# Sequence variants of a minibinder against ribonuclease P protein

The target is the protein component of ribonuclease P from Pseudomonadota.

Target sequence: MTTDPRARFPRSARVRLRVEYTRVFEGGRRLGDSLIGLHWLPGDGEPRLGLAVSRKVDPRAVGRNRIKRALRDCMRHHRAGMAGGDYVVVARPAAARATGEQIRQSFLRLLRKAGALPGPAGGGTMPAPPPSAPPSNN

Starting binder sequence: MKLYEFLESIEDPDLRETLMAILRYMPLGKELYRPRILRRGNSWTVTFEADGEIYEIDIEFIQ

Folding the sequences together gives this model.
């Protein structure tokens, strides 16, 4: 019997919560730039994306939806090349004044920097393989 | 309600993980006032007050 009369707190509940919290902190990668923050928890599953835009970024719903749309569309276009796991993108206030293209380029740059997406021609490109069919236009 | 109590109360593990990532700078013992979660399909709105400041966070999950 490991029960001690002097034990005052249930240990199992506190240990479970602390283990879960530590796993998120230790298992993920965090990067950012002036427009967005990226958290990536690598995993075996297909990529999943959470988009977070606070009212502090843009108090107008149409403005927040614009930012989410740019990120959502970017993820869908590049999903096949993204490494598995969970992604969280958090908009920063400067994103409210950025174009959709600037937001998309920030997302792609951070994905490549994190190692979640193969780089463009300059960012880790091997010598080009022989020419093949052009990429899909989709 | 303490942040850790709020996080533990969230039944959806994807929402809980996402909020843990978003709020990682906030101490687990931080007092939150009027925490609320509204779900609409694959979208969530999370609101609470901390340190006299109102947080309203739109979260959307994409497969």
């Amino acid at each position: 019997m490991t029960t001690d009369p002097r034990a005052r707190f249930p240990r199992s509940a506190r240990v479970r919560l602390r283990v879960e919290y530590t796993r998120v902190f230790e298992g993920g990668r965090r990067l950012g730039d002036s427009l967005i923050g990226l958290h990536w928890l690598p995993g075996d599953g297909e990529p999943r994306l959470g988009l977070a835009v606070s009212r502090k970024v843009d108090p107008r719903a149409v403005g927040r939806n614009r930012i989410k749309r740019a990120l959502r569309d970017c993820m869908r276009h590049h999903r096949a090349g993204m490494a598995g796991g969970d992604y969280v993108v958090v908009a920063r206030p400067a994103a409210a004044r950025a174009t959709g293209e600037q937001i998309r380029q920030s997302f792609l740059r951070l994905l490549r920097k994190a190692g979640a997406l193969p780089g463009p021609a300059g960012g880790g490109t091997m010598p080009a393989p022989p020419p093949s069919a052009p990429p899909s236009n989709n | 309600m303490k942040l850790y109590e709020f996080l533990e109360s969230i039944e959806d593990p994807d929402l809980r993980e996402t909020l843990m990532a978003i709020l990682r700078y906030m101490p687990l013992g931080k007092e939150l006032y009027r925490p609320r979660i509204l779900r609409r399909g694959n979208s969530w709105t999370v609101t609470f007050e901390a340190d006299g400041e109102i947080y309203e966070i739109d979260i959307e999950f994409i497969q």

Every structure and binding outcome described here is a computational prediction, not a measurement.

1. The first mutant carries Phe61Leu in binder strand 3, where the phenylalanine rests against target Gly50. Predicted affinity falls relative to the parent sequence (the best design so far, here the starting one), and the edit is dropped. No reliable pose emerges. Because glycine leaves the target backbone exposed, a flat ring may cover it better than leucine does.

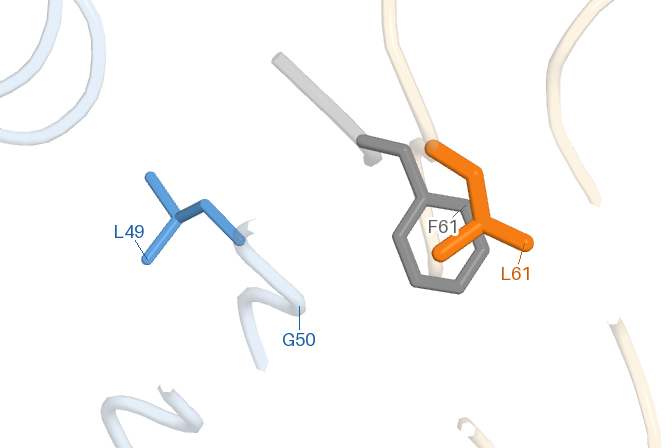
Phe61Leu beside target Leu49 and Gly50, with the old side chain gray, the new one orange and target residues blue. Dashes in these pictures mark polar contacts in a single prediction; the text goes by what most predictions agree on, which may be fewer bonds.

2. Arg24Tyr+Glu60Tyr replaces a loop arginine lying against target Phe25 and the like-charged Arg30, and a strand glutamate that pairs with the backbone of target Leu51 and forms a salt bridge to Arg72. The predicted effect is negative, so the parent sequence stands. The modelled pose is too uncertain to explain the loss or assign it to either edit.

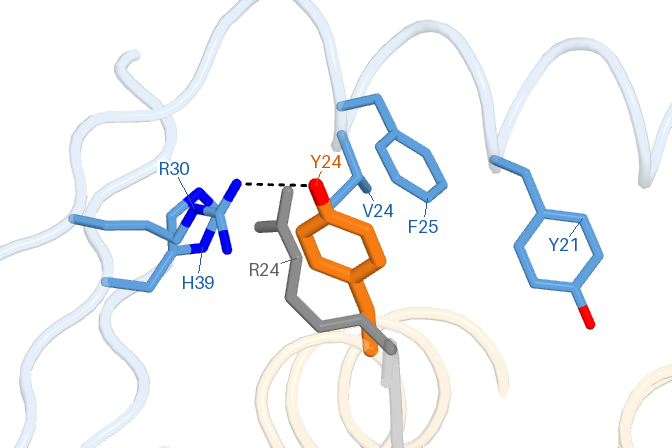
Arg24Tyr with target Tyr21, Val24, Phe25, Arg30 and His39.

3. Ala21Ile alters a helix 2 residue that only grazes target His39 and Val88. Predicted affinity rises sharply, and this mutant becomes the parent sequence. The isoleucine sits against target Val24, Phe25, His39 and Val88, while binder Met20 also reaches Phe25. The larger side chain probably fills a mostly nonpolar hollow between a target helix and the sheet, which alanine leaves vacant.

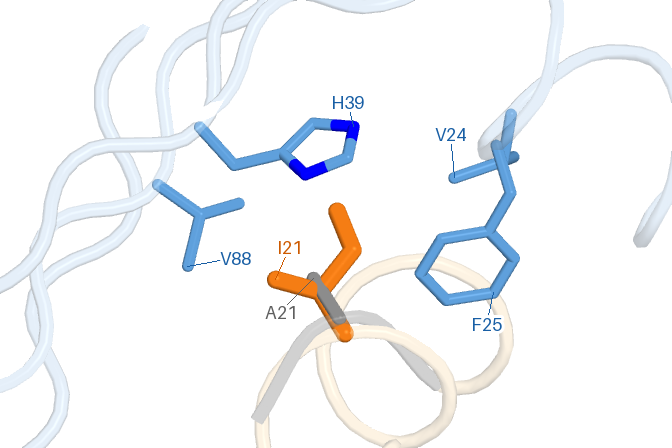
Ala21Ile among target Val24, Phe25, His39 and Val88.

4. Ile21Met exchanges that isoleucine, with its contacts to target Val24, Phe25, His39 and Val88, for an unbranched side chain. Predicted binding is weaker, and isoleucine stays. Methionine reaches target Leu41, but both it and binder Met20 lose Phe25. Leaving this ring less covered, along with the cost of ordering a flexible chain, may explain the decline.

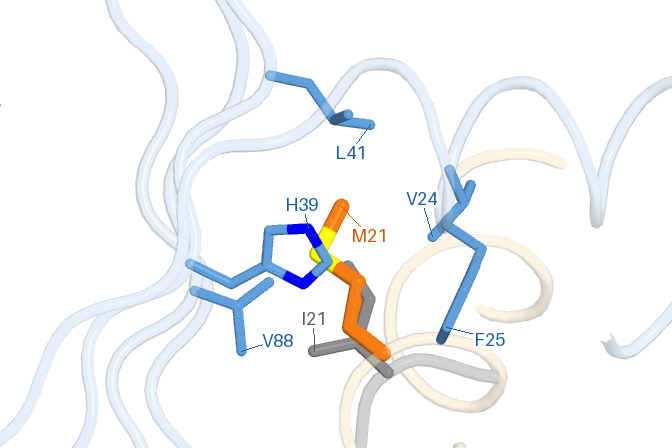
Ile21Met with target Val24, Phe25, His39, Leu41 and Val88.

5. Ile21Tyr puts an aromatic ring where the isoleucine spans the same target helix and sheet. Predicted affinity is about level, and the parent sequence is kept. Tyrosine retains target His39 and Val88 and trades Val24 and Phe25 for Arg30 and Val90. The added contact with the sheet plausibly makes up for what is lost on the helix.

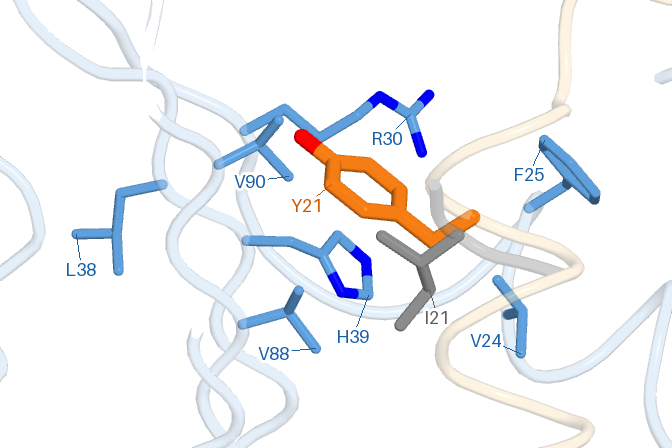
Ile21Tyr with target residues including Val24, Phe25, Arg30, His39, Val88 and Val90.

6. Ile54Trp+Asp58Tyr edits strand 3. Binder Ile54 has no consistent target contact, whereas Asp58 pairs with the backbone of target Val53 and forms a salt bridge to Arg64. The mutant is far inferior by the score and is discarded. Trp54 finds no steady partner, and Tyr58 gives up both interactions to lie against target Lys68. Position 58 is the likelier cause, though the edits are not separated here.

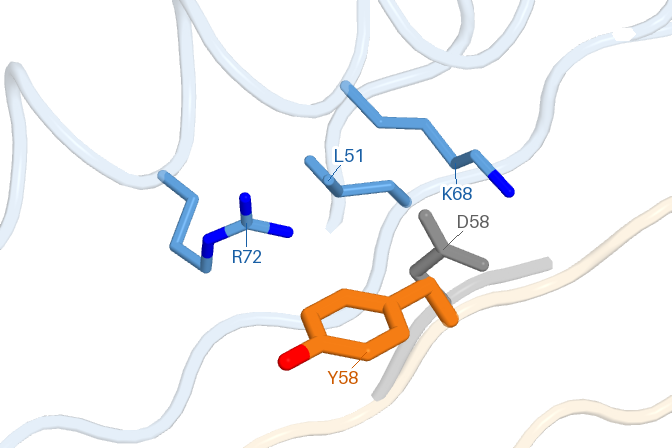
Asp58Tyr near target Leu51, Lys68 and Arg72, with the old binder superimposed on the new pose.

7. Asp58Met changes only the aspartate that engages target Val53 and Arg64. Predicted affinity falls steeply, so aspartate is retained. Like tyrosine, methionine touches target Lys68 and makes neither the salt bridge nor the backbone hydrogen bond. An edit here alone is thus enough for a large loss, suggesting that the short acidic side chain anchors the strand to this basic surface.

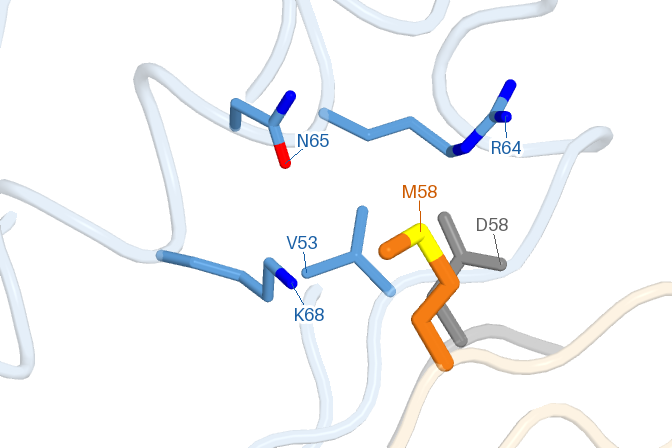
Asp58Met with target Val53, Arg64, Asn65 and Lys68.

8. Leu28Ile+Glu53Gln changes a loop leucine touching target Phe9 and a glutamate that forms a salt bridge to target Lys56. The pair is predicted to destabilize the complex and is not kept. Ile28 has no lasting target contact, and Gln53 holds Lys56 through a hydrogen bond instead. The lost nonpolar contact, the lost charge attraction or both could be responsible.

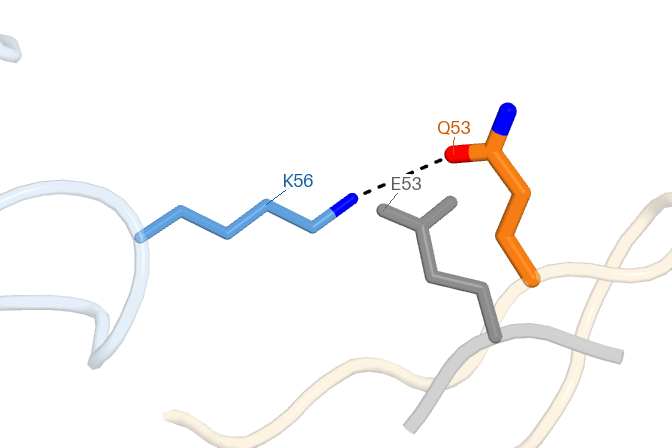
Glu53Gln beside target Lys56.

9. Ile57Arg replaces a strand 3 residue that rests on target Ser54. The predicted effect is neutral, leaving the parent sequence in place. Arginine keeps that contact and adds a hydrogen bond to the serine, while binder Tyr55 and Gln63 lose touch with target Lys56 and Arg48, respectively. These small changes may cancel.

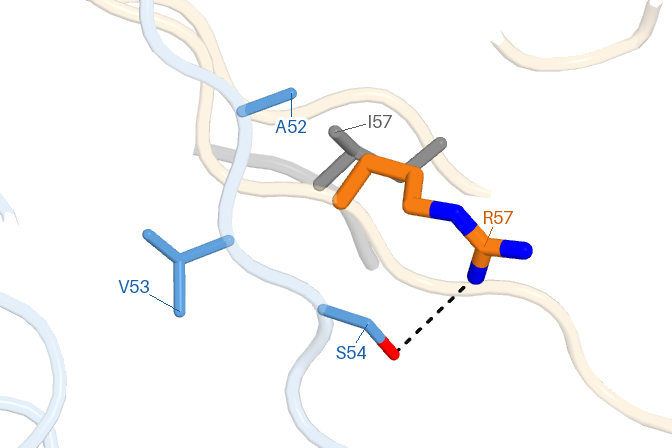
Ile57Arg alongside target Ala52, Val53 and Ser54.

10. Tyr4Phe+Ile57Val shortens the isoleucine on target Ser54 and removes the hydroxyl from a helix 1 tyrosine, which contacts target Pro10, Ser12 and Ala13 and hydrogen-bonds to Ser12. Predicted binding is weaker, and neither edit is kept. Phe4 shifts to target Arg14 and Val57 to Ala52. The hydroxyl may hold the ring against the target loop, although the valine could also contribute to the loss.

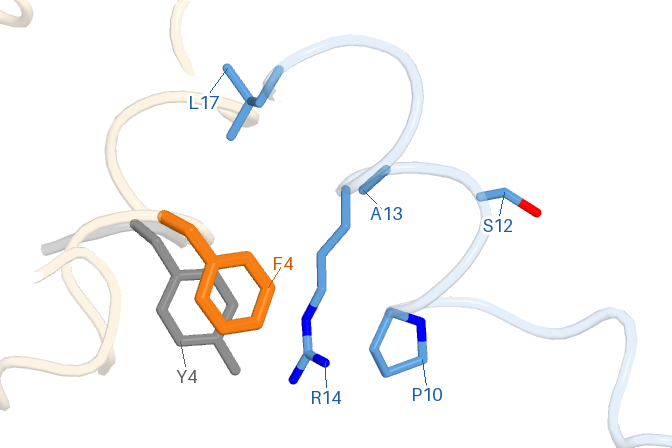
Tyr4Phe with target Pro10, Ser12, Ala13, Arg14 and Leu17.

11. Leu28Pro+Phe61Trp alters the residues lying on target Phe9 and Gly50, respectively. Together they are predicted to stabilize the complex, and both enter the parent sequence. Proline touches target Arg8, Phe9 and Pro10, while tryptophan spreads over Arg48, Leu49, Gly50, Asp86 and Val88. The broad indole seems well suited to the sheet around the glycine, but both residues gain contacts and neither can take sole credit.

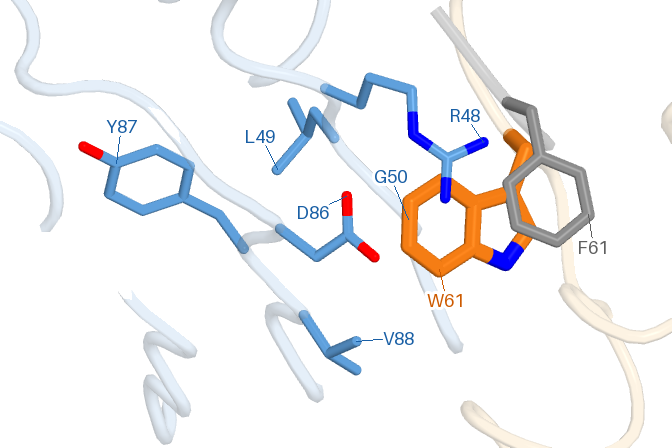
Phe61Trp with target Arg48, Leu49, Gly50, Asp86, Tyr87 and Val88.

12. Glu56Gln neutralizes a residue that lies against target Arg55 and pairs with its backbone. Predicted affinity hardly moves, and glutamate stays. Glutamine preserves both interactions, which suggests that strand pairing matters more than charge at this position.

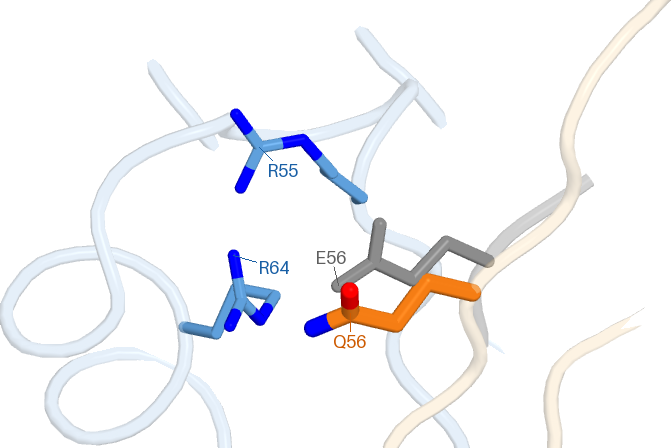
Glu56Gln near target Arg55 and Arg64.

13. Pro28Asp+Ile59Leu replaces the proline on target Arg8, Phe9 and Pro10, and an isoleucine in marginal contact with target Leu51 and Ala52. The predicted effect is strongly negative, and the mutant is set aside. Asp28 keeps Arg8 and Phe9 and hydrogen-bonds to the Phe9 backbone but loses Pro10, while Leu59 settles on Ala52. The contacts do not readily explain so large a loss, though removing water from a carboxylate beside nonpolar residues may be costly.

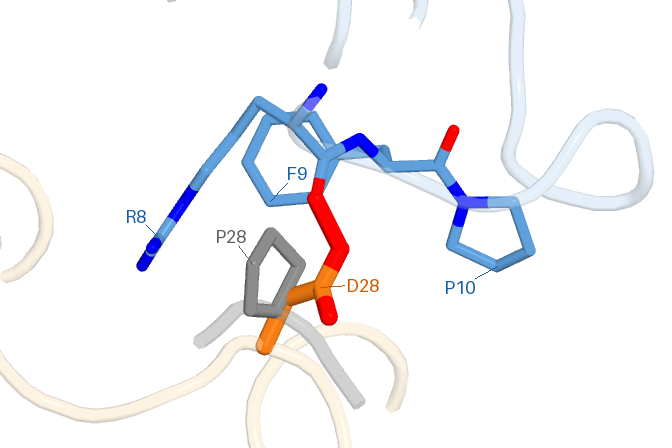
Pro28Asp beside target Arg8, Phe9 and Pro10.

14. Asp14Trp+Ile22Trp edits helix 2, where the aspartate forms a salt bridge to target Arg48 and the isoleucine touches Ala52. Predicted binding is much weaker, so the parent sequence stands. Trp14 only brushes target Arg48 and Asp86, while Trp22 covers Ala52, Ser54 and Val90. Binder Tyr4 and Glu8 also lose their hydrogen bonds to target Ser12 and Arg14. Besides the missing salt bridge, the added bulk may disturb the seating of helix 1.

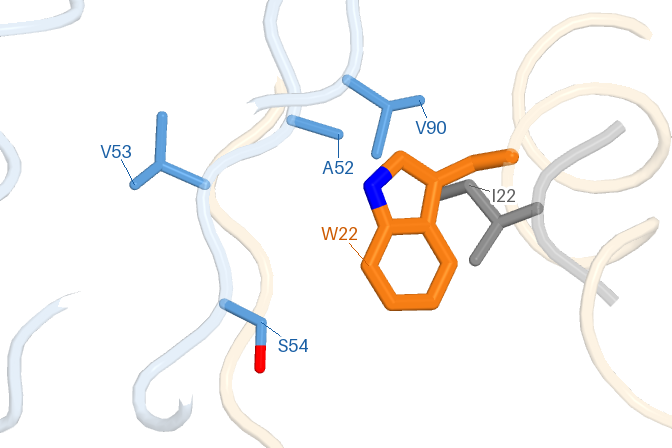
Ile22Trp with target Ala52, Val53, Ser54 and Val90.

15. Asp58Leu+Glu60Thr removes two acids from the paired strand. In the parent sequence, Asp58 forms a salt bridge to target Arg64, and Glu60 to Lys68 and Arg72. Predicted affinity falls markedly, and both acids are retained. The backbone hydrogen bonds to target Val53 and Leu51 survive and Leu58 touches Lys68, but the salt bridges vanish. Backbone pairing therefore appears insufficient by itself, and the result fits the earlier losses at position 58.

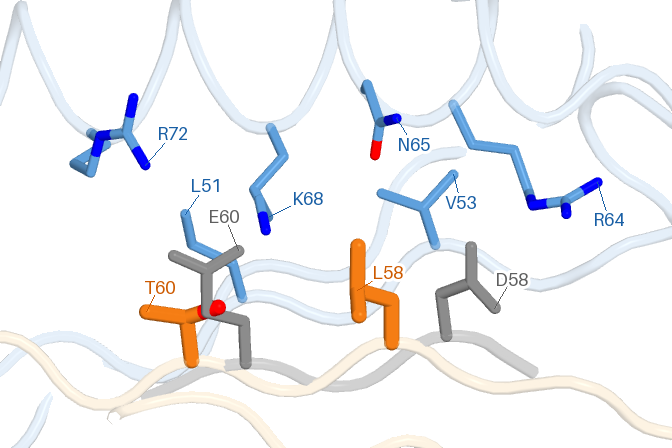
Asp58Leu+Glu60Thr with target Leu51, Val53, Arg64, Asn65, Lys68 and Arg72.

16. Arg16Gly+Glu60Gln neutralizes the glutamate facing target Lys68 and Arg72. It also removes a binder arginine that touches target Leu17, forms a salt bridge to Glu20 and sits near the target's own Arg16. The mutant is comparable by the score and is not adopted. Gly16 makes no steady contact, and Gln60 keeps only the backbone bond to target Leu51. These salt bridges seem dispensable, although relief of repulsion between the arginines could mask a cost.

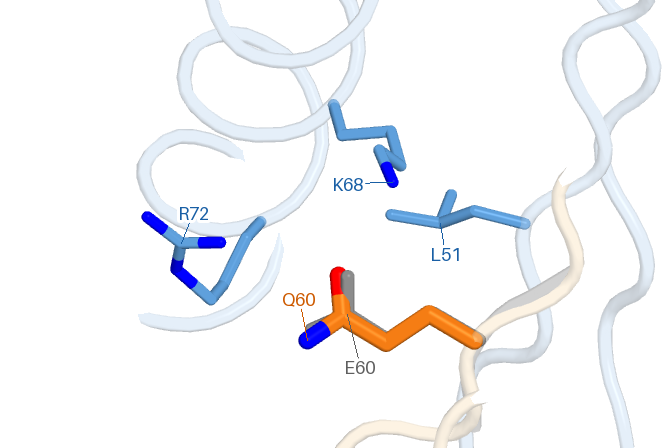
Glu60Gln near target Leu51, Lys68 and Arg72.

17. Ile62Leu changes a residue that pairs with the backbone of target Leu49 and nestles among Leu49, Leu51 and Arg72. Predicted binding is essentially unchanged, and isoleucine remains. Leucine reproduces these contacts, so the site apparently accepts either branching pattern.

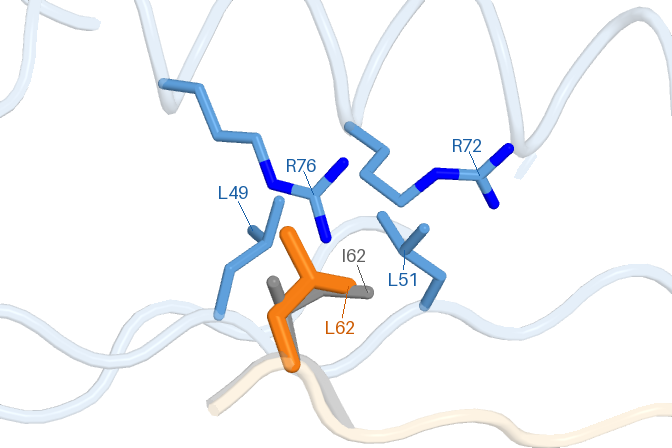
Ile62Leu among target Leu49, Leu51, Arg72 and Arg76.

18. Glu17Leu+Pro28Leu replaces the proline on target Arg8, Phe9 and Pro10, and a helix 2 glutamate that touches target Val24, forms a salt bridge to Arg23 and lies near the like-charged Asp86. Predicted affinity rises, and both edits are carried forward. Binder Leu17 contacts target Val24, Leu41 and Val88, while Leu28 meets Phe9, Pro10 and Tyr21. Nonpolar packing and relief of repulsion at position 17 plausibly outweigh the lost salt bridge, but that edit is not tested alone.

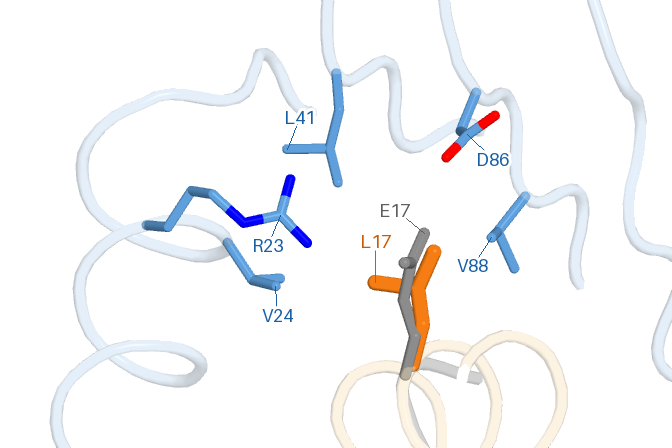
Glu17Leu with target Arg23, Val24, Leu41, Asp86 and Val88.

19. Tyr25Glu alters a loop residue in only glancing contact with target Thr3. The predicted effect is negligible, and the parent sequence is kept. Glutamate has no steady partner on the target, consistent with a position at the margin of the interface.

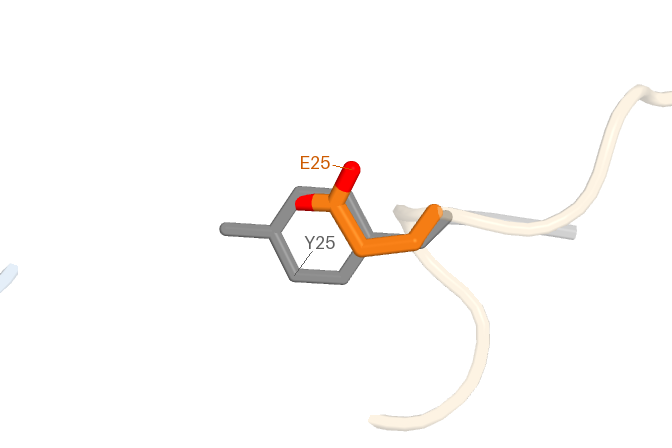
Tyr25Glu, with no target residue near enough to be drawn.

The best design overall is mutant 18, which has a confidently modelled interface and far stronger predicted binding than the start. It differs from the start by Glu17Leu+Ala21Ile+Phe61Trp, position 28 having returned to leucine.

Final binder sequence: MKLYEFLESIEDPDLRLTLMIILRYMPLGKELYRPRILRRGNSWTVTFEADGEIYEIDIEWIQ

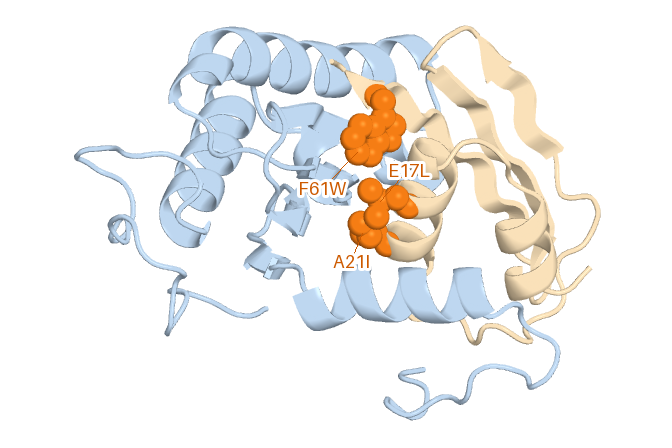
The final complex, with the target pale blue, the binder pale orange and the side chains that differ from the start as orange spheres.

Against this target, the predictions favor a binder that combines nonpolar packing with strand pairing. Helix 2 covers the patch formed by target Val24, Phe25, His39, Leu41 and Val88. The clearest preference is at binder position 21, where isoleucine far outranks alanine, tyrosine does about as well as isoleucine, and methionine falls short of it. Leucine at binder position 17 and tryptophan at 61, the latter over target Gly50, also appear favorable, though each comes with a second edit. The target's N-terminal loop is met by binder Tyr4 and by leucine or proline at 28.

Along strand 3, binder positions 56, 58, 60 and 62 pair with the backbone of target Arg55, Val53, Leu51 and Leu49. The predictions strongly favor aspartate at 58, facing target Arg64, while tolerating glutamine at 56 or 60 and leucine at 62. They disfavor large uncharged side chains at 58 and leucine at 61. On the less certain evidence of paired edits, they also argue against aspartate or isoleucine at 28, tryptophans at 14 and 22, tyrosines at 24 and 60, and removal of the binder's Tyr4 hydroxyl or Glu53 charge.